Side-chain preferences of a minibinder against a MutT/nudix family protein

The target was a MutT/nudix family protein from Thermoprotei.

Target sequence: MTKKCIVTSGVLVENGKVLMVKHKRLGVYIYPGGHVEHNETPIEAVKREFEEETGIVVEPIGFTYGIIDENAVERPMPLVILEEVVKYPEETHIHFDLIYLVKRVGGDLKNGEWIDVREIDRIETFPNVRKVVSLALSTLYRLGKI

Starting binder sequence: NLTAKELERQGDIMLILILEFRDNHTSPEADEAYRELSRMRDAYEEVRENSGDQELLRKLFEEFIEYYREAEAAQ

In silico complex, binder last:
């Protein structure tokens, strides 16, 4: 049976380092994030999960087009969307991962590690992370944030 | 002369180029170039954080860009 989930992730880059959390049982470094829950937007989910896992309060950032009015608030585009195939011994899961670039707006770091963006290949993580982090840096530059 | 923010952005440009080089090239020669590019950025950042010497920073940035172009052409 193939389970399909909408998940979200937050990529926070500061001073050439990305904030990641280590999955205690799997030992793999991942972005803070998790499943989008019922009656929750992906923006709400990534902010909630990021704070729960790290203590840091974040705001998603990205390109916008000025499409707003009294009935709508424009939200930034995700940095990238990845459809991730997760193979377990007993079943395959599909994660539709909405990966947001985020900035810190509050909180205090309580869990997580700052990983030098040049050292991604030297930690245990997913192969796509190095390119996602590269994209995050170039996107921050294009947005004028660095 | 550049502002402190503009000098910081030069260091950020160097980092972006280093990661793009790593992502696009995987040969042993590319790995060596990647390490040299990283060392050159580390040297730039050390000067920026300690002295802020504008002439040295300009030279280090120019040397980085020249080396980067040569390393890319060699791939």
């Amino acid at each position: 049976m193939t389970k399909k989930c909408i998940v979200t992730s937050g990529v926070l880059v500061e001073n050439g380092k990305v904030l990641m959390v280590k999955h205690k049982r799997l030992g793999v470094y991942i972005y803070p994030g998790g499943h989008v829950e019922h009656n929750e937007t992906p923006i709400e989910a990534v902010k909630r999960e990021f704070e729960e896992e790290t203590g840091i309060v974040v705001e998603p950032i990205g390109f916008t087009y000025g499409i707003i009015d009294e009935n709508a608030v424009e939200r930034p585009m995700p940095l990238v969307i990845l459809e991730e195939v997760v193979k377990y011994p007993e079943e395959t899961h599909i994660h539709f991962d909405l990966i947001y670039l985020v900035k810190r707006v509050g909180g205090d770091l309580k869990n997580g590690e700052w990983i030098d963006v040049r050292e991604i290949d030297r930690i245990e993580t997913f192969p796509n992370v190095r390119k996602v982090v590269s994209l995050a840096l170039s996107t921050l530059y294009r947005l004028g944030k660095i | 002369n550049l502002t402190a923010k503009e000098l910081e952005r030069q260091g950020d440009i160097m980092l972006i180029l280093i990661l793009e080089f790593r992502d696009n090239h995987t040969s042993p020669e590319a790995d060596e170039a990647y390490r040299e590019l990283s060392r050159m950025r580390d040297a730039y950042e050390e000067v920026r954080e300690n002295s802020g010497d504008q002439e040295l920073l300009r030279k280090l940035f120019e040397e980085f860009i020249e080396y980067y172009r040569e390393a890319e052409a060699a791939q």

All structures and binding effects described here came from computational prediction, and none was measured.

1. The first round changed the starting binder by L19W, which gave a far poorer predicted binder. L19, in the binder's first helix, had rested against target residues V117, R118, S134 and L137, where a loop lies beside a helix. With tryptophan there, the binder could not be placed reliably on the target. The indole ring was probably too bulky for a space that accommodated leucine. The starting design remained the incumbent, the best design so far.

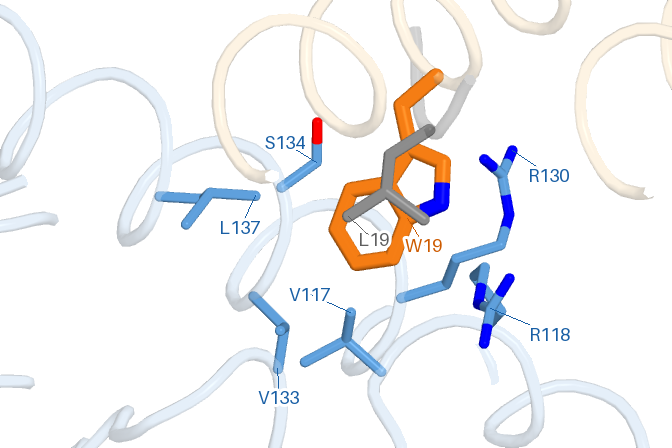
L19W is shown with the old side chain in gray, the new one in orange and target residues, including V117, R118, S134 and L137, in blue. Here and below, any dashes link polar atoms that lie close in one sampled model; only those that persist from model to model count as bonds in the text.

2. S38Q, in the binder's second helix, came out behind in the prediction. The small serine had only grazed target R118, and the glutamine variant had no dependable binding geometry. A longer side chain may have crowded the arginine, although so light a contact offered little evidence.

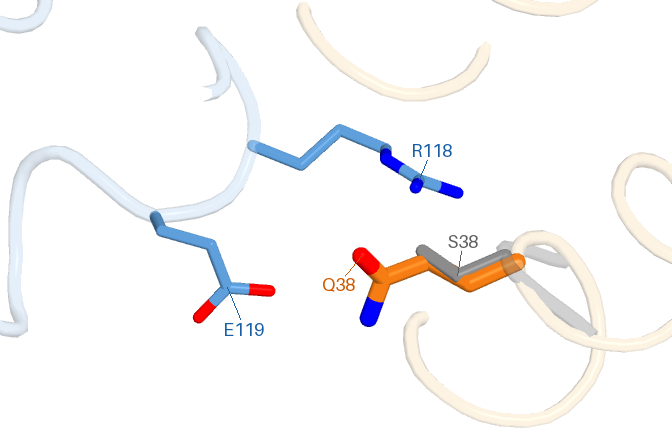
S38Q is shown beside target R118 and E119.

3. D42E was computed to be unfavorable and was discarded. Binder D42, on the second helix, had formed a salt bridge with target R118. Glutamate kept the negative charge but added a methylene group, and the modelled complex became uncertain. This suggested that the salt bridge depended on the reach of the carboxylate as well as its charge.

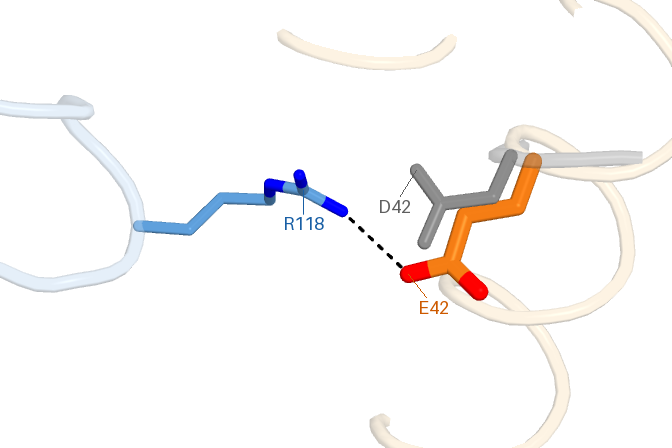
D42E appears with target R118.

4. With R9V, the design was inferior by the score. Binder R9, in the first helix, had lain against target I146, whereas the variant could not be positioned with confidence. Valine is hydrophobic, but it is much shorter than arginine and its β-branch suits helices less well, so either lost reach or a less stable helix could have been responsible.

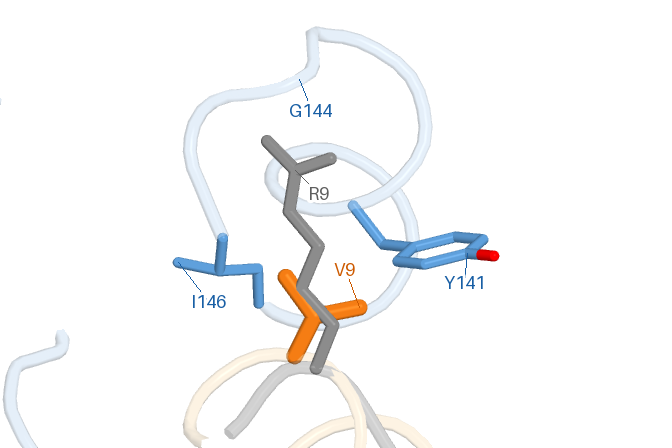
R9V is drawn near target Y141, G144 and I146.

5. The mutation I16N came out far behind the incumbent in the prediction. From the first helix, binder I16 had nestled against L137, S138 and Y141 on a target helix. No trustworthy arrangement emerged for the asparagine variant. Burying an amide costs it hydrogen bonds to water, and this largely nonpolar patch probably offered little in return.

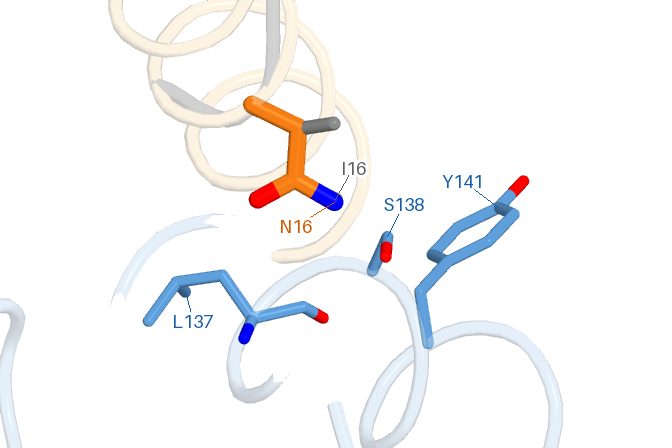
I16N, laid onto the earlier design's pose, is shown with target L137, S138 and Y141.

6. I16Q, at the same position, was computed to be strongly unfavorable. The isoleucine's contacts with target L137, S138 and Y141 again gave way to an uncertain placement. Since the longer amide failed as the shorter one had, polarity seemed a likelier cause than insufficient length. The starting design was still the incumbent.

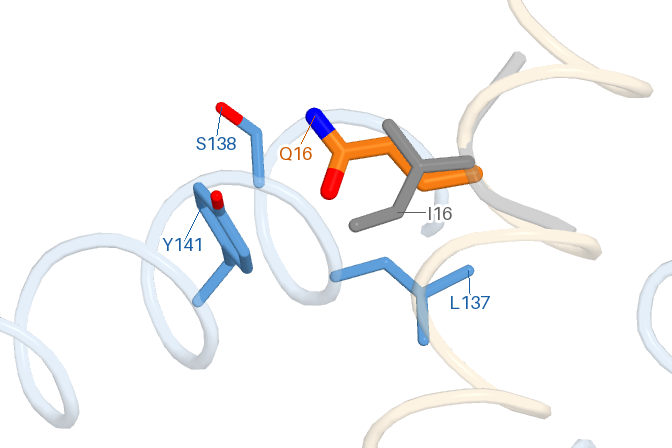
I16Q is shown facing target L137, S138 and Y141.

7. D12L produced a better predicted binder and became the incumbent. The aspartate, in the first helix, had touched target I146, while leucine settled against target L137, L140 and Y141. Covering this hydrophobic surface with a nonpolar side chain plausibly explained the gain. Other contacts shifted too. Binder R9 gained a hydrogen bond to the backbone of target Y141, and binder L19 lost contact with target S134. Binder R22 exchanged hydrogen bonds to the target backbone at V117 and R130 for one at R118, and formed a salt bridge with target D121.

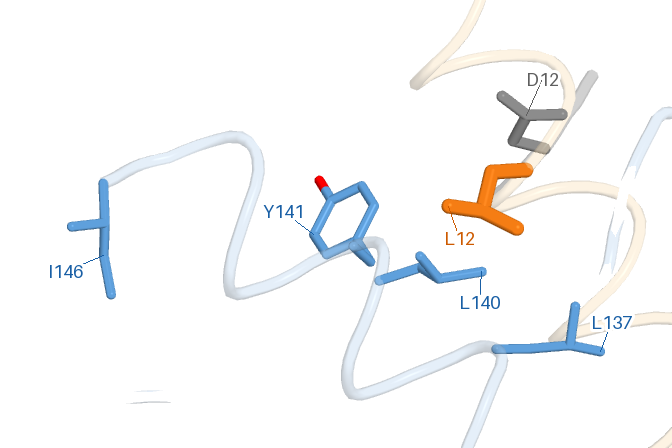
D12L is drawn among target L137, L140, Y141 and I146.

8. Added to the D12L design, L15F was far inferior by the score. Binder L15, in the first helix, had fitted against target V117, R118 and L137, and phenylalanine left the binding mode unresolved. Both side chains are hydrophobic, so the size and flat shape of the ring were the probable difficulty.

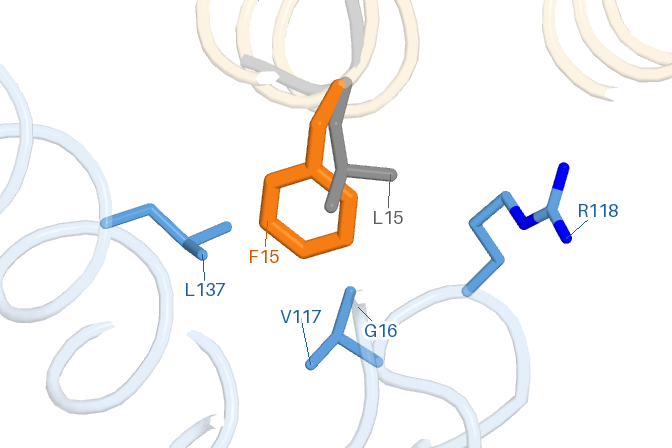
L15F, superimposed on the earlier design's pose, appears with target G16, V117, R118 and L137.

9. L19T made a poorer predicted binder and was not kept. In the incumbent, L19 leaned on target V117 and R118. Threonine only skimmed target V117, S134 and L137, and binder R22 lost its hydrogen bond to the backbone of target R118. Taken with the tryptophan result, this suggested that the site suited a medium-sized aliphatic side chain.

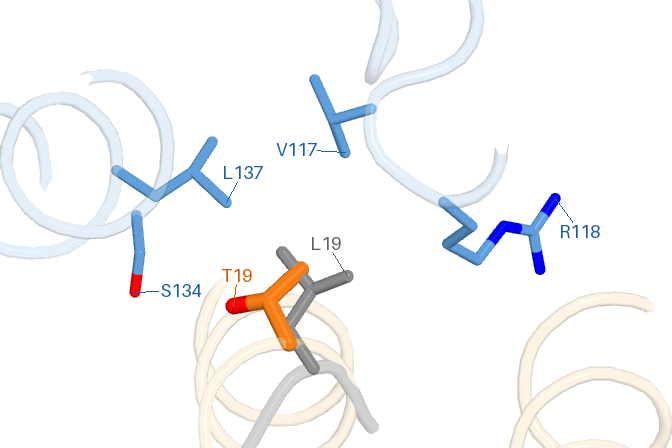
L19T is shown with target V117, R118, S134 and L137.

10. E49T came out about level with the incumbent in the prediction and was not carried forward. Binder E49, on the second helix, had made only glancing contact with target N15, and threonine made no persistent contact with the target. The hydrogen bond from binder R22 to the backbone of target R118 disappeared here too, so its loss alone probably did not explain the previous round.

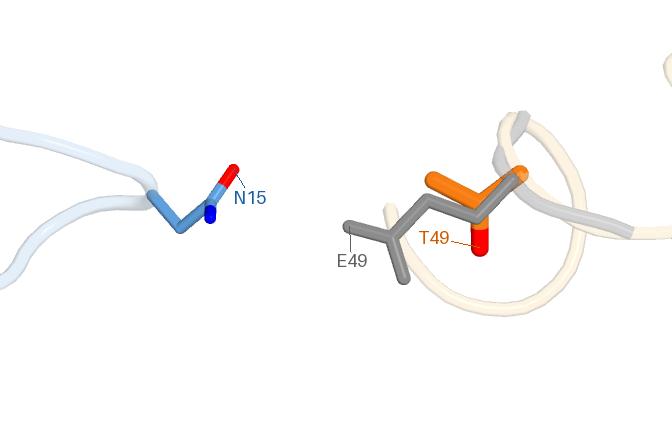
E49T appears near target N15.

11. The computed effect of R9W was strongly unfavorable. Binder R9 had lain along target Y141 and K145 and donated a hydrogen bond to the Y141 backbone. Tryptophan kept contact with both residues and removed a positive charge close to K145, but it lost the hydrogen bond. That bond, and the flexible reach of arginine, may have outweighed the charge repulsion. Valine, tried earlier, also lacked such reach.

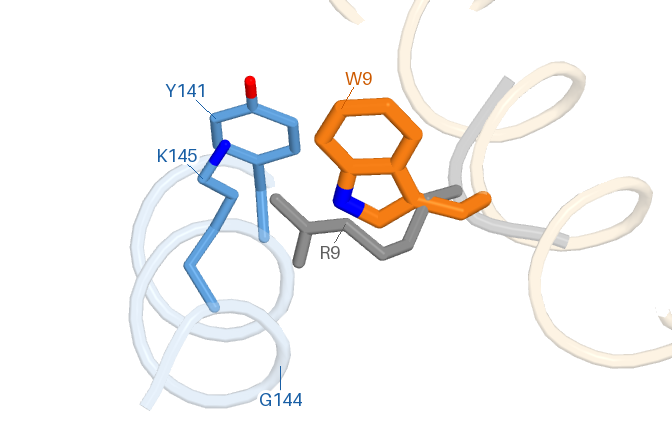
R9W is drawn beside target Y141, G144 and K145.

12. I13N left the prediction essentially unchanged, and the incumbent stayed. Binder I13, in the first helix, by then only brushed target Y141, while asparagine made fuller contact with it. Position 13 thus tolerated an amide, perhaps because it lay nearer the rim of the interface, where a polar group could remain hydrated.

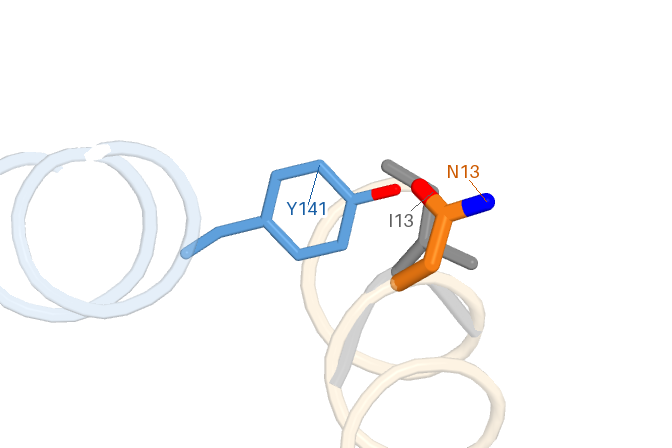
I13N is shown next to target Y141.

13. I16Q, this time on the D12L background, again gave a far poorer predicted binder. The isoleucine had been seated against target L137 and Y141, and the variant yielded no reliable complex. Binder L12 contacted those same target residues in the incumbent, but apparently could not make up for a polar side chain at position 16.

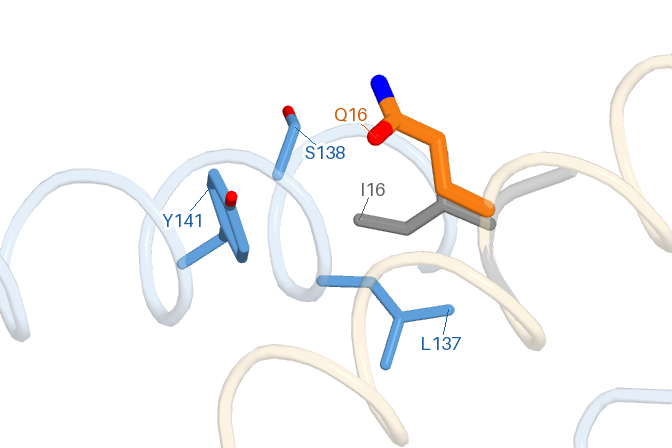
I16Q, overlaid on the earlier design's pose, is drawn with target L137, S138 and Y141.

14. R41Y came out far ahead in the prediction and joined D12L in the incumbent. Binder R41, on the second helix, had held a positive charge close to target R118, whereas tyrosine lay directly against that arginine. The mutation probably both relieved repulsion and supplied an aromatic surface, which is a good partner for an arginine side chain. Elsewhere, binder R9 gained a further hydrogen bond to target Y141, while binder L12 and L15 lost contact with target L137.

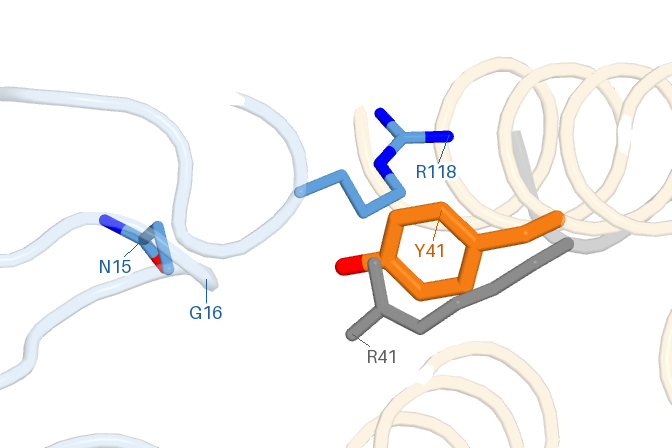
R41Y appears with target N15, G16 and R118.

15. Against the new incumbent, L15E was inferior by the score. Leucine had contacted target V117 and R118. Glutamate instead lay against target G16 and L137 and made a modelled hydrogen bond to the G16 backbone, with no salt bridge to R118. The new polar contact seemingly did not repay the loss of leucine's nonpolar fit against the target loop.

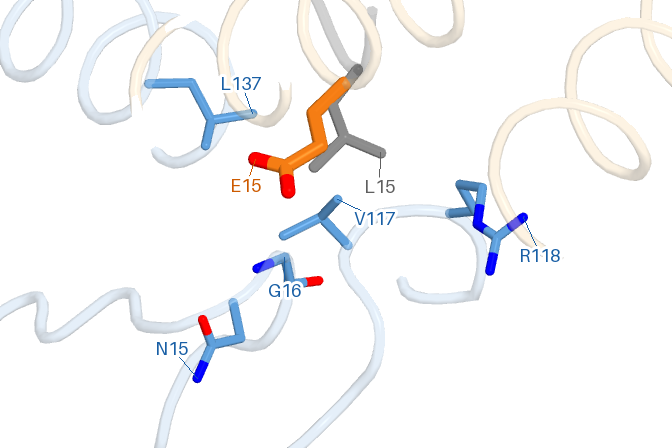
L15E is shown among target N15, G16, V117, R118 and L137.

16. Y41N was computed to be unfavorable, so the tyrosine was retained. Asparagine made a hydrogen bond to target R118 in place of the ring's packing. Binder L19 regained contact with target S134, and binder R9 lost its added hydrogen bond to target Y141. Because asparagine is also uncharged, the comparison suggested that tyrosine offered more than relief from repulsion, most likely through its broad contact with the arginine.

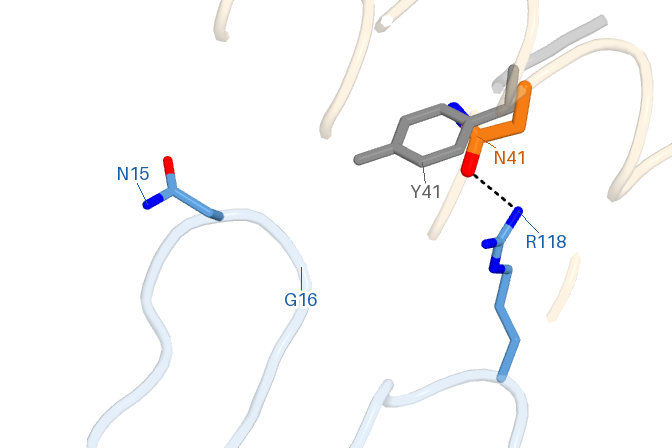
Y41N is drawn with target N15, G16 and R118.

17. R22L fell behind in the prediction and was dropped. Binder R22, in the first helix, had made a hydrogen bond to the backbone of target R118 and a salt bridge with target D121, despite lying close to the like-charged target R122. Leucine could make neither and rested against target R130. Binder L12 and L19 regained contact with target L137, and L19 with target S134, while binder R9 lost its added hydrogen bond to target Y141. The extra packing apparently counted for less than the lost polar interactions.

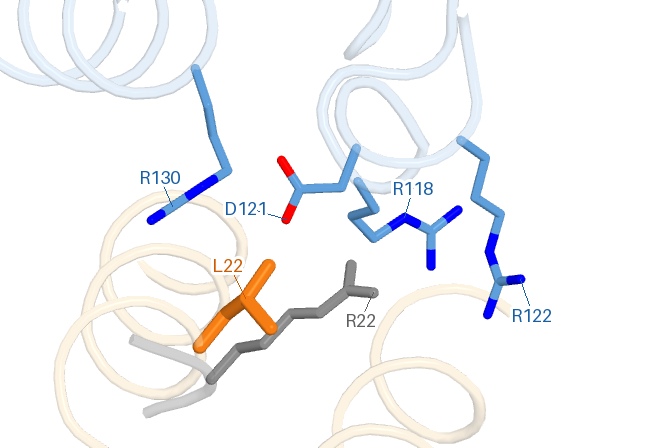
R22L is shown with target R118, D121, R122 and R130.

18. I13L was superior by the score and became the incumbent. Where isoleucine had only grazed target Y141, leucine lay against it. Binder R9 lost its added hydrogen bond to that tyrosine but kept the one to its backbone, and binder L19 lost contact with target V117. Contact with Y141 alone did not explain the gain, since asparagine had made it without benefit on an earlier background. Leucine's nonpolar surface and strong helix preference may have acted together.

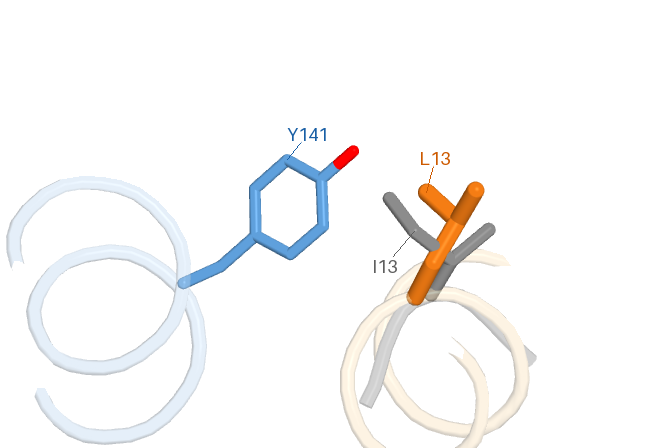
I13L appears beside target Y141.

The best design overall carried D12L+I13L+R41Y. It was a far better predicted binder than the starting design, and its interface was modelled with confidence.

Final binder sequence: NLTAKELERQGLLMLILILEFRDNHTSPEADEAYRELSRMYDAYEEVRENSGDQELLRKLFEEFIEYYREAEAAQ

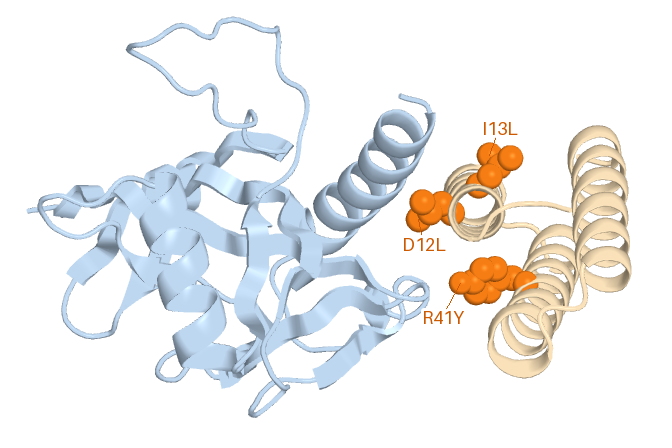
The whole final complex is shown with the target in pale blue, the binder in pale orange and the side chains that differ from the start as orange spheres.

On the target helix bearing L137, L140 and Y141, the predictions favored aliphatic side chains from the binder's first helix: leucine at 12 and 13, and isoleucine at 16. Position 13 tolerated an amide, but position 16 did not. Arginine was preferred at binder position 9, where it reached the backbone of target Y141 and lay along target G144 and K145.

Around target V117 and R118, the predictions favored leucine at binder positions 15 and 19, a small serine at 38, an aromatic tyrosine at 41 and a short acidic aspartate at 42. Arginine was preferred to leucine at 22, although it was not among the final model's contacts. Binder K5, I18, D23 and R48 contacted target G144, R118, R130 and N15, respectively, but were never varied.

The predictions argued against large rings at binder positions 9, 15 and 19, polar or charged side chains at 12, 15, 16 and 19, and longer side chains at 38 and 42. At 41 they disfavored a positive charge facing target R118, and preferred an aromatic surface beside the salt bridge from binder D42.